# Design review: a nanobody against ribosome hibernation promoting factor

A lysine projects from a helix of the target, ribosome hibernation promoting factor from Aeromonadales, and all three CDR loops of the starting nanobody meet around it. CDR3 also pairs, backbone to backbone, with the target's N-terminal strand. All structures and changes in binding here are computed, not measured.

Target sequence: MQINIQGVGIKITEALNDFVIDKFKKLERKADLINSITVTLAVNKLDQIAKADIAVNGGNIHAEATDESMYSAVDALIDKVDRQIVKYKEKVKND

Starting nanobody: QVQLQESGGGLVQPGGSLRLSCAASGDILRIYPSGWYRQAPGHQRELVAVKYTAGGTEYTESVKGRFTISRDNARKMVYLQMNSLKPEDTAVYYCNAYLGRIGSTYGTYTLYWGQGTQVTVSS

Predicted complex (target, then binder):
């Protein structure tokens, strides 16, 4: 599995990188169907934006969160991704 | 060529200790989140311990207080100190880690697994 982290108009500091990859490590243990993850971090004025595009077997999952703090935006993103992975796994099991 | 290689397994009596090592080699710059897992015959592979990049550690309940995971970034090593070993700890132990690099506006990380090292706790 591969994780890509990219900044759009911002630098990815070592601290921000470490925070993001640690959060997605937690999700990896819950999702054996993930092929790759691309995380996009951006700032629009004061809004901190975190997006995830997740390639799974048979589809893609997309999630996005915005907050005044990038930490909070990433946390909110992780929660959304977790819920969508659960939903996807339930769909696969019911087929 | 990037590789993870475990070492330090062996046969030990109940109550004994072992230290497992996981060496990252090849054209890499850093170890990111890493973990130790184990698989006994007839069982699924289970998490033993995780060392996050910045976020601390986690342990499965059955090893808390007995096992300690650590990382040496300069030497590209991950360790598992196993104390007070019990027969139920008998398994093949695997390490994994995200290995990769960061640029100014991006980072790319791939999960690697070692081939495993046998730990046997028997009287």
């Amino acid at each position: 599995m591969q994780i890509n982290i990219q900044g759009v108009g911002i630098k990815i500091t070592e601290a921000l990188n470490d925070f993001v990859i640690d959060k997605f490590k937690k999700l990896e243990r819950k999702a054996d169907l993930i092929n790759s993850i691309t995380v996009t971090l951006a700032v629009n004025k004061l809004d901190q934006i975190a997006k995830a595009d997740i390639a799974v077997n048979g589809g893609n999952i997309h999630a996005e969160a915005t907050d005044e703090s990038m930490y909070s935006a990433v946390d909110a993103l992780i929660d959304k991704v977790d819920r969508q992975i659960v939903k996807y796994k339930e769909k696969v099991k019911n087929d | 060529q990037v590789q993870l290689q475990e070492s330090g397994g062996g046969l030990v009596q109940p109550g004994g200790s072992l230290r497992l090592s996981c060496a990252a080699s090849g054209d890499i710059l850093r170890i990111y989140p890493s973990g130790w897992y184990r698989q006994a015959p007839g069982h699924q592979r289970e998490l033993v311990a995780v060392k996050y990049t910045a976020g601390g550690t986690e342990y499965t309940e059955s090893v808390k207080g007995r096992f300690t995971i650590s990382r040496d970034n300069a030497r590209k090593m991950v360790y598992l100190q196993m104390n007070s070993l019990k027969p139920e700890d008998t398994a093949v132990y695997y390490c994994n880690a995200y290995l990769g690099r960061i640029g100014s506006t991006y980072g790319t990380y791939t999960l690697y697994w070692g081939q495993g090292t046998q730990v046997t706790v028997s009287s």

Numbering is sequential along each chain, so that lysine is Lys25. Mutated residues always belong to the binder, and the partners they touch to the target. The baseline is the best design so far.

## Trial 1: Y98K

Tyr98 in CDR3 rests against target Met1, Ile3, Ile21, Lys25 and Glu28, hydrogen-bonding to the last. Under Y98K, predicted affinity goes down sharply. No reliable bound structure emerges, but a lysine probably suits neither the hydrophobic patch nor the charge of Lys25.

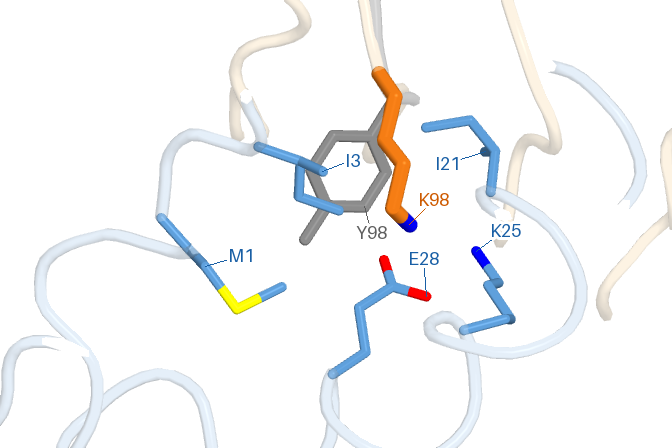
Y98K beside target Met1, Ile3, Ile21, Lys25 and Glu28, with the old side chain gray, the new one orange and target residues blue. Each close-up shows one of several predicted models, with close polar atoms joined by dashes; only those that persist from model to model count as bonds in the text.

## Trial 2: Y52E/Y98F

Tyr52 in CDR2 lies across target Asp22, Lys25 and Lys26 and hydrogen-bonds to Arg29, while Tyr98 covers the hydrophobic patch. The computed verdict on Y52E/Y98F is beneficial, and it becomes the baseline. Glu52 forms a salt bridge with Lys26, though close to the like-charged Asp22. Phe98 keeps the hydrophobic contacts, and binder Tyr37 and Asn96 take over bonding to Glu28. Either mutation, or both, could explain the gain.

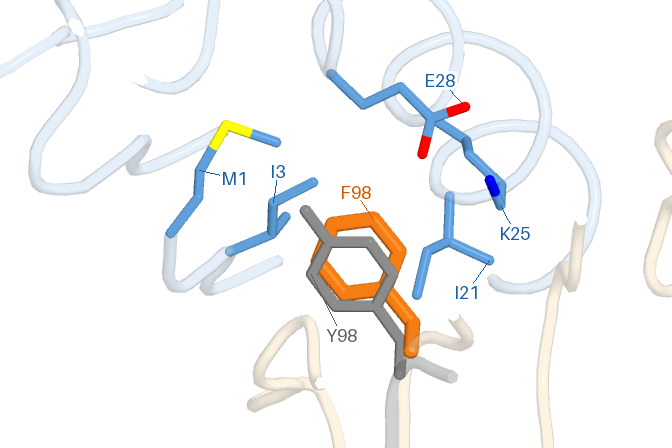
Y98F beside target Met1, Ile3, Ile21, Lys25 and Glu28.

## Trial 3: R30L/G107P

Arg30 in CDR1 forms a salt bridge with target Glu14, and Gly107 in CDR3 pairs with the backbone of Ile5. With R30L/G107P, modelled affinity falls. Leu30 finds no lasting partner, while Pro107 retains a backbone bond. The lost bridge or strain from proline could be responsible.

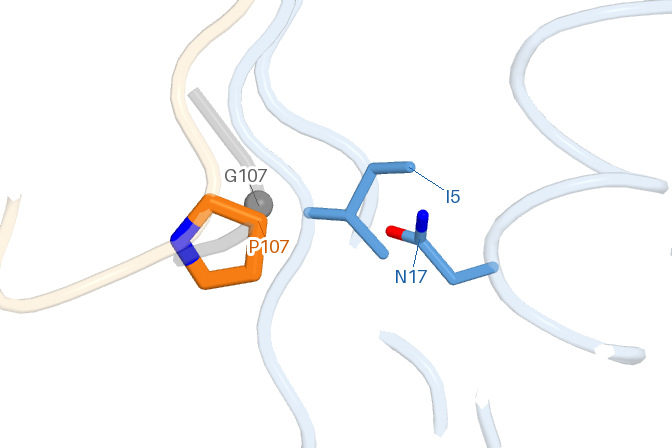
G107P beside target Ile5 and Asn17.

## Trial 4: L111V

Leu111 in CDR3 shares a backbone hydrogen bond with target Met1. The prediction is that L111V greatly weakens binding. Val111 keeps that bond and leans against Met1. Elsewhere, CDR3 gains backbone bonds while binder Gly55 loses its bond to Asp22. These mixed changes do not explain so large a drop.

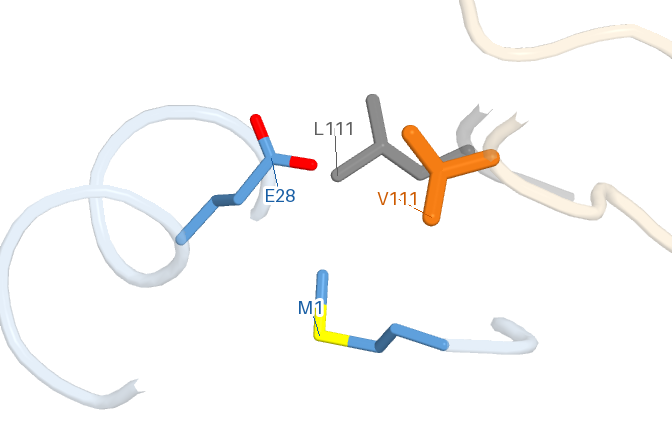
L111V beside target Met1 and Glu28.

## Trial 5: P33R

Pro33 in CDR1 sits against target Ile21 and Lys25. Compared with the baseline, P33R is predicted to bind far more weakly. The binder cannot be placed reliably; a long, positive side chain plausibly crowds the helix and repels Lys25.

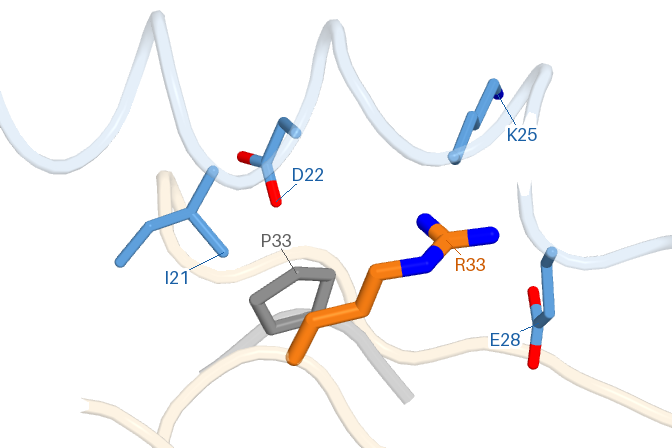
P33R beside target Ile21, Asp22, Lys25 and Glu28.

## Trial 6: P33K/L111R

Pro33 touches target Ile21 and Lys25, and Leu111 pairs with Met1. P33K/L111R is expected to weaken binding severely. Again there is no trustworthy structure. The result fits a dislike of long, positive residues at 33, although Arg111 may contribute.

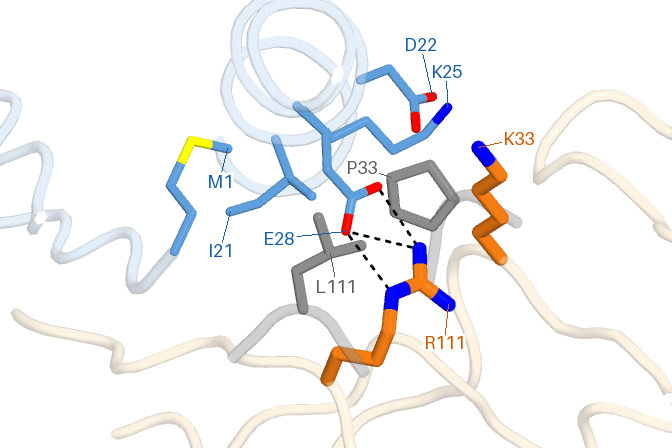
P33K/L111R with target Met1, Ile21, Asp22, Lys25 and Glu28.

## Trial 7: I102Y

Ile102 in CDR3 has no persistent target contact in the baseline. Under I102Y, predicted affinity goes up, and the mutation joins Y52E/Y98F in the baseline. Tyr102 lies against Ile12, Thr13, Glu14 and Asn17 and hydrogen-bonds to the Ile12 backbone. Binder Ser104 and Thr105 also gain backbone bonds to Ile12 and Gly7. The ring seems to anchor CDR3 where the target's loop enters its helix.

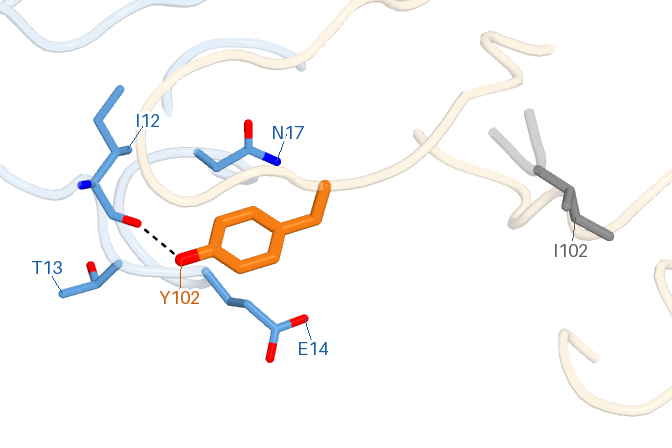
I102Y beside target Ile12, Thr13, Glu14 and Asn17, with the old binder laid onto the new pose.

## Trial 8: F98Y

Phe98 covers target Met1, Ile3, Ile21 and Lys25. The computed verdict on F98Y is inconsequential, so phenylalanine stays. Tyr98 keeps contact with Ile3 and Lys25, suggesting that the ring matters here and the hydroxyl is optional.

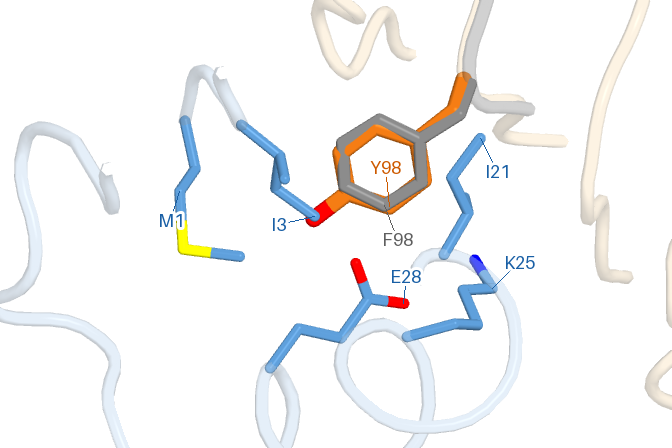
F98Y beside target Met1, Ile3, Ile21, Lys25 and Glu28.

## Trial 9: T53H

Thr53 in CDR2 touches target Asp18 and bonds to Asp22 through both backbone and side chain. With T53H, modelled affinity falls steeply. His53 loses the side-chain bond, and binder Tyr102 loses its bond to Ile12. A small hydroxyl probably fits the carboxylate in a way the bulkier ring cannot.

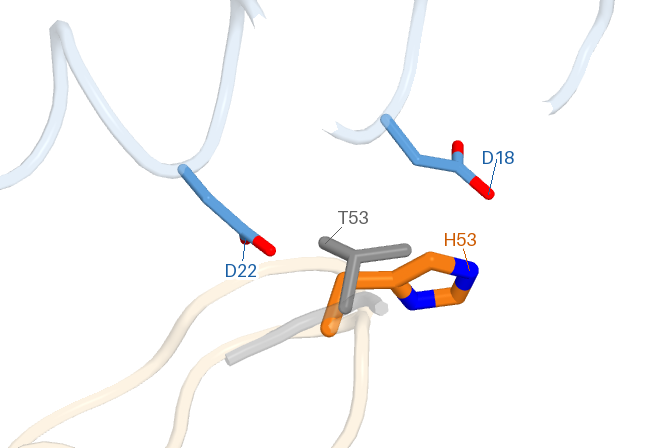
T53H beside target Asp18 and Asp22.

## Trial 10: Y102F

Tyr102 bonds to the backbone of target Ile12 and touches Ile12, Thr13, Glu14 and Asn17. The prediction is that Y102F weakens binding. Phe102 keeps the same neighbors but lacks the hydrogen bond, which points to a contribution from the hydroxyl itself.

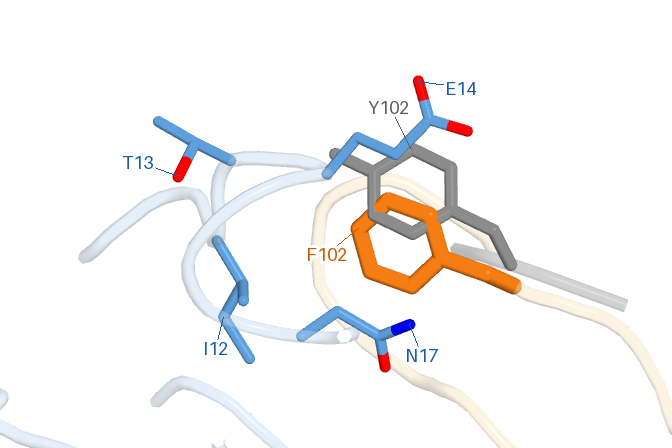
Y102F beside target Ile12, Thr13, Glu14 and Asn17.

## Trial 11: Y102L/Y106R

Tyr102 holds the target around Ile12, while Tyr106, also in CDR3, bonds to Asn4 and touches Gln6. Against the baseline, Y102L/Y106R is predicted to be weaker. Leu102 gives up the Ile12 bond and the Thr13 contact, and Arg106 reaches only Gln6. Both losses may count.

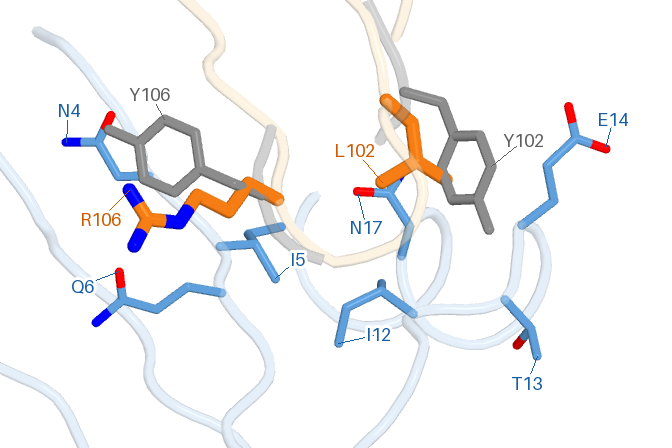
Y102L/Y106R with target Asn4, Gln6, Ile12, Thr13, Glu14 and Asn17.

## Trial 12: S104G

Ser104 in CDR3 pairs backbone to backbone with target Ile12. S104G is expected to weaken binding greatly. The bond survives, so contacts offer no explanation. Glycine may leave the loop too flexible.

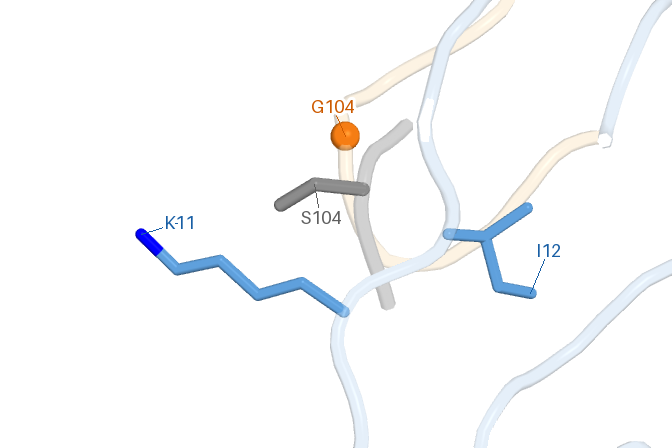
S104G beside target Lys11 and Ile12.

## Trial 13: Y32S/S34F

In CDR1, Tyr32 rests on target Ile21 and Ser34 only grazes Lys25. Under Y32S/S34F, predicted affinity goes down sharply. Ser32 scarcely reaches Ile21, Phe34 gains no real contact, and binder Tyr102 loses its Ile12 bond. Uncovering Ile21 or adding bulk at 34 could each be the cause.

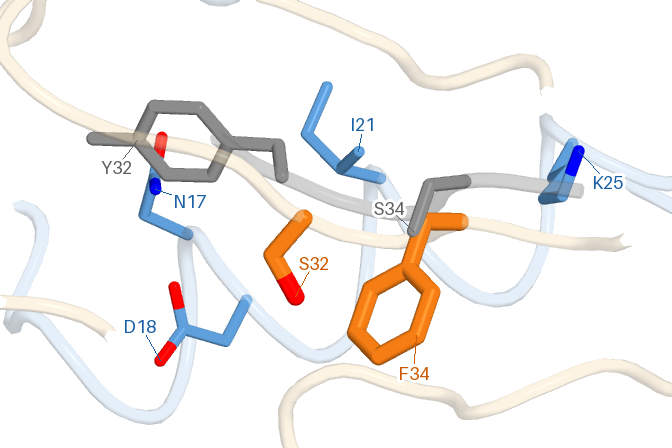
Y32S/S34F with target Asn17, Asp18, Ile21 and Lys25.

## Trial 14: R30P/N96G

Arg30 has no lasting target contact in this baseline, whereas Asn96 in CDR3 hydrogen-bonds to Lys25 and Glu28. The computed verdict on R30P/N96G is strongly detrimental. Neither new residue engages the target. Losing the amide's bonds is a likely cost, though proline may also distort CDR1.

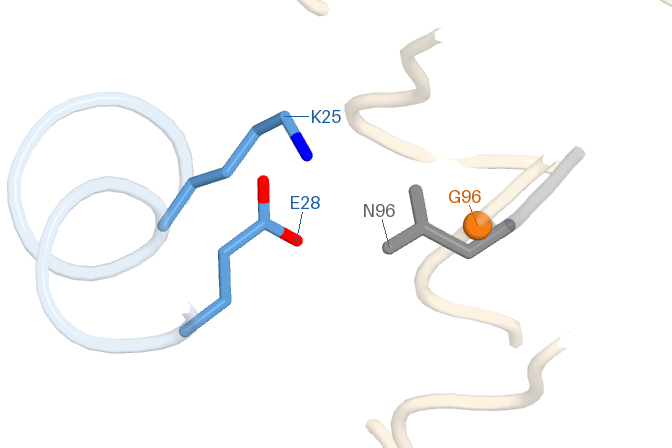
N96G beside target Lys25 and Glu28.

## Trial 15: N96R

Asn96 links the oppositely charged target residues Lys25 and Glu28. With N96R, modelled affinity falls. Arg96 forms a salt bridge with Glu28 but drops the Lys25 bond, and binder Pro33 leaves Ile21 and Lys25. A compact, neutral amide apparently serves this pair better.

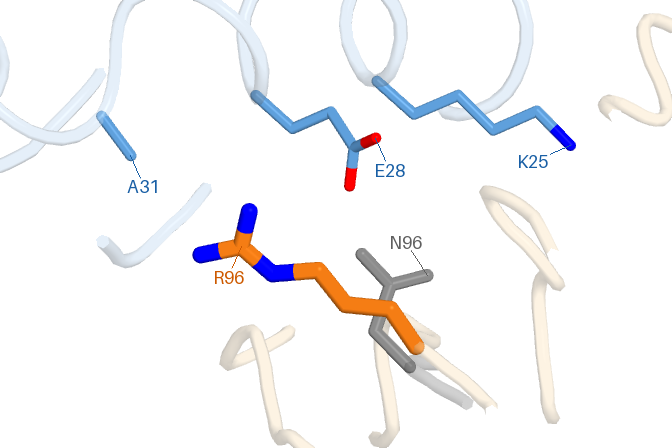
N96R beside target Lys25, Glu28 and Ala31.

## Trial 16: S104T

Ser104 meets target Ile12 through its backbone. The prediction is that S104T leaves binding about unchanged, and serine stays. Thr104 makes the same bond. Set beside the glycine result, this suggests that a small side chain helps hold the loop's shape.

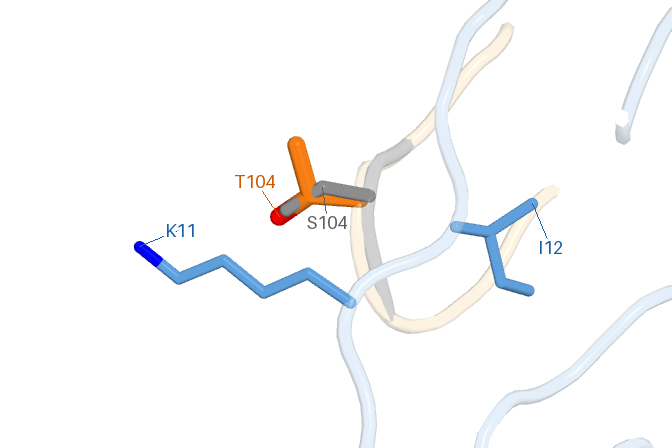
S104T beside target Lys11 and Ile12.

## Trial 17: E52Y/Y106S

Glu52 bridges to target Lys26 near Asp22, and Tyr106 contacts Asn4 and Gln6. E52Y/Y106S is computed to be roughly equivalent to the baseline and is not kept. Tyr52 exchanges both the bridge and the charge clash for contact with Asp22, Lys25 and Lys26, while Ser106 touches only Gln6. The effects may be small, or may cancel.

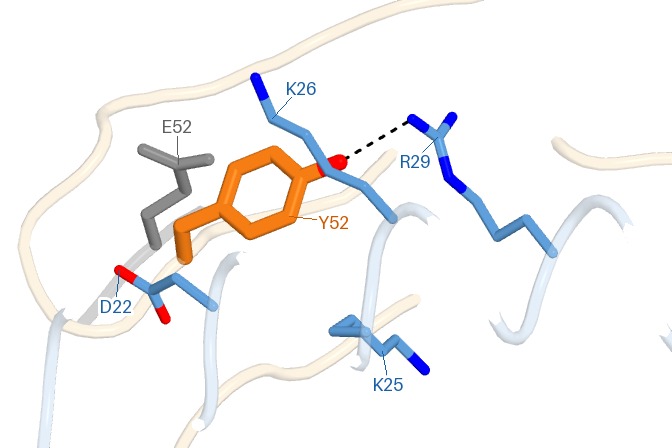
E52Y beside target Asp22, Lys25, Lys26 and Arg29.

## Trial 18: F98Y/Y102L

Phe98 covers the target's hydrophobic patch, and Tyr102 bonds to Ile12. F98Y/Y102L is expected to weaken binding greatly. Tyr98 preserves the patch contacts, but Leu102 loses the Ile12 bond and the Thr13 contact. Since F98Y alone is neutral, leucine is the likelier cause.

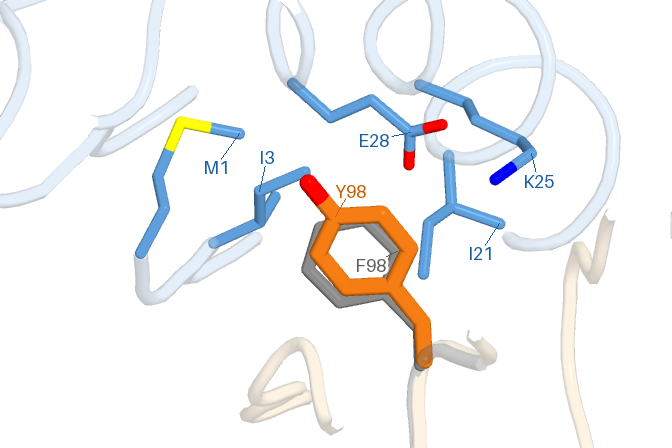
F98Y beside target Met1, Ile3, Ile21, Lys25 and Glu28.

## Trial 19: G107A

Gly107 pairs with the backbone of target Ile5. Under G107A, predicted affinity goes down. Ala107 keeps the bond and even adds contact with Ile5, so the contacts do not explain the loss. Together with the proline variant, this suggests a backbone shape best suited to glycine.

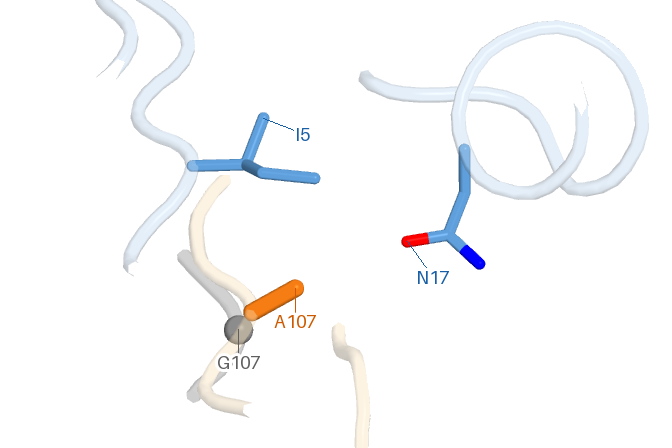
G107A beside target Ile5 and Asn17.

## Final design: Y52E/Y98F/I102Y

The best design comes from trial 7. It is predicted to bind far better than the starting nanobody, with a confidently modelled interface.

Final nanobody: QVQLQESGGGLVQPGGSLRLSCAASGDILRIYPSGWYRQAPGHQRELVAVKETAGGTEYTESVKGRFTISRDNARKMVYLQMNSLKPEDTAVYYCNAFLGRYGSTYGTYTLYWGQGTQVTVSS

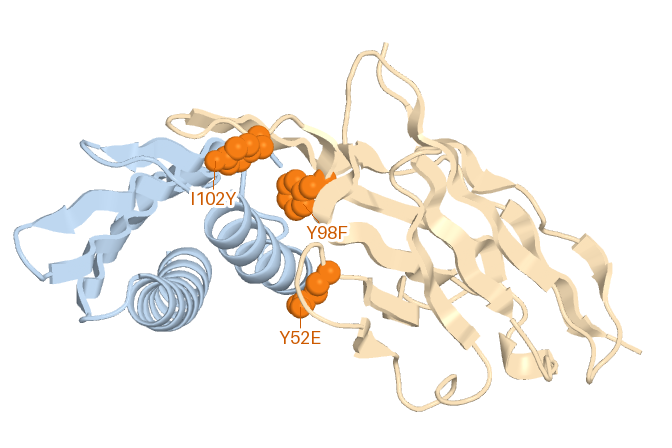
The final complex, with the target pale blue, the binder pale orange and the Y52E/Y98F/I102Y side chains as orange spheres.

## What this target wants

The predictions favor a CDR3 that follows the target's strand and loop through backbone bonds, with serine or threonine at binder position 104, glycine at 107 and leucine at 111. They also favor aromatic anchors: tyrosine at 102, whose hydroxyl reaches the target's Ile12 backbone, and phenylalanine or tyrosine at 98, over the hydrophobic patch.

Along the helix, they favor binder Pro33 against Ile21 and Lys25, a small hydroxyl at 53 for Asp22, and a neutral amide at 96 between Lys25 and Glu28. Binder Tyr32 and Ser34 are worth keeping, though tested only together. Positions 52 and 106 look more tolerant, again on paired evidence.

The predictions disfavor long, positive side chains at 33, 96 and 98, all near target Lys25, as well as histidine at 53, glycine at 104 and loss of the hydroxyl at 102. Even conservative mutations at 107 and 111 cost predicted affinity with their backbone bonds intact.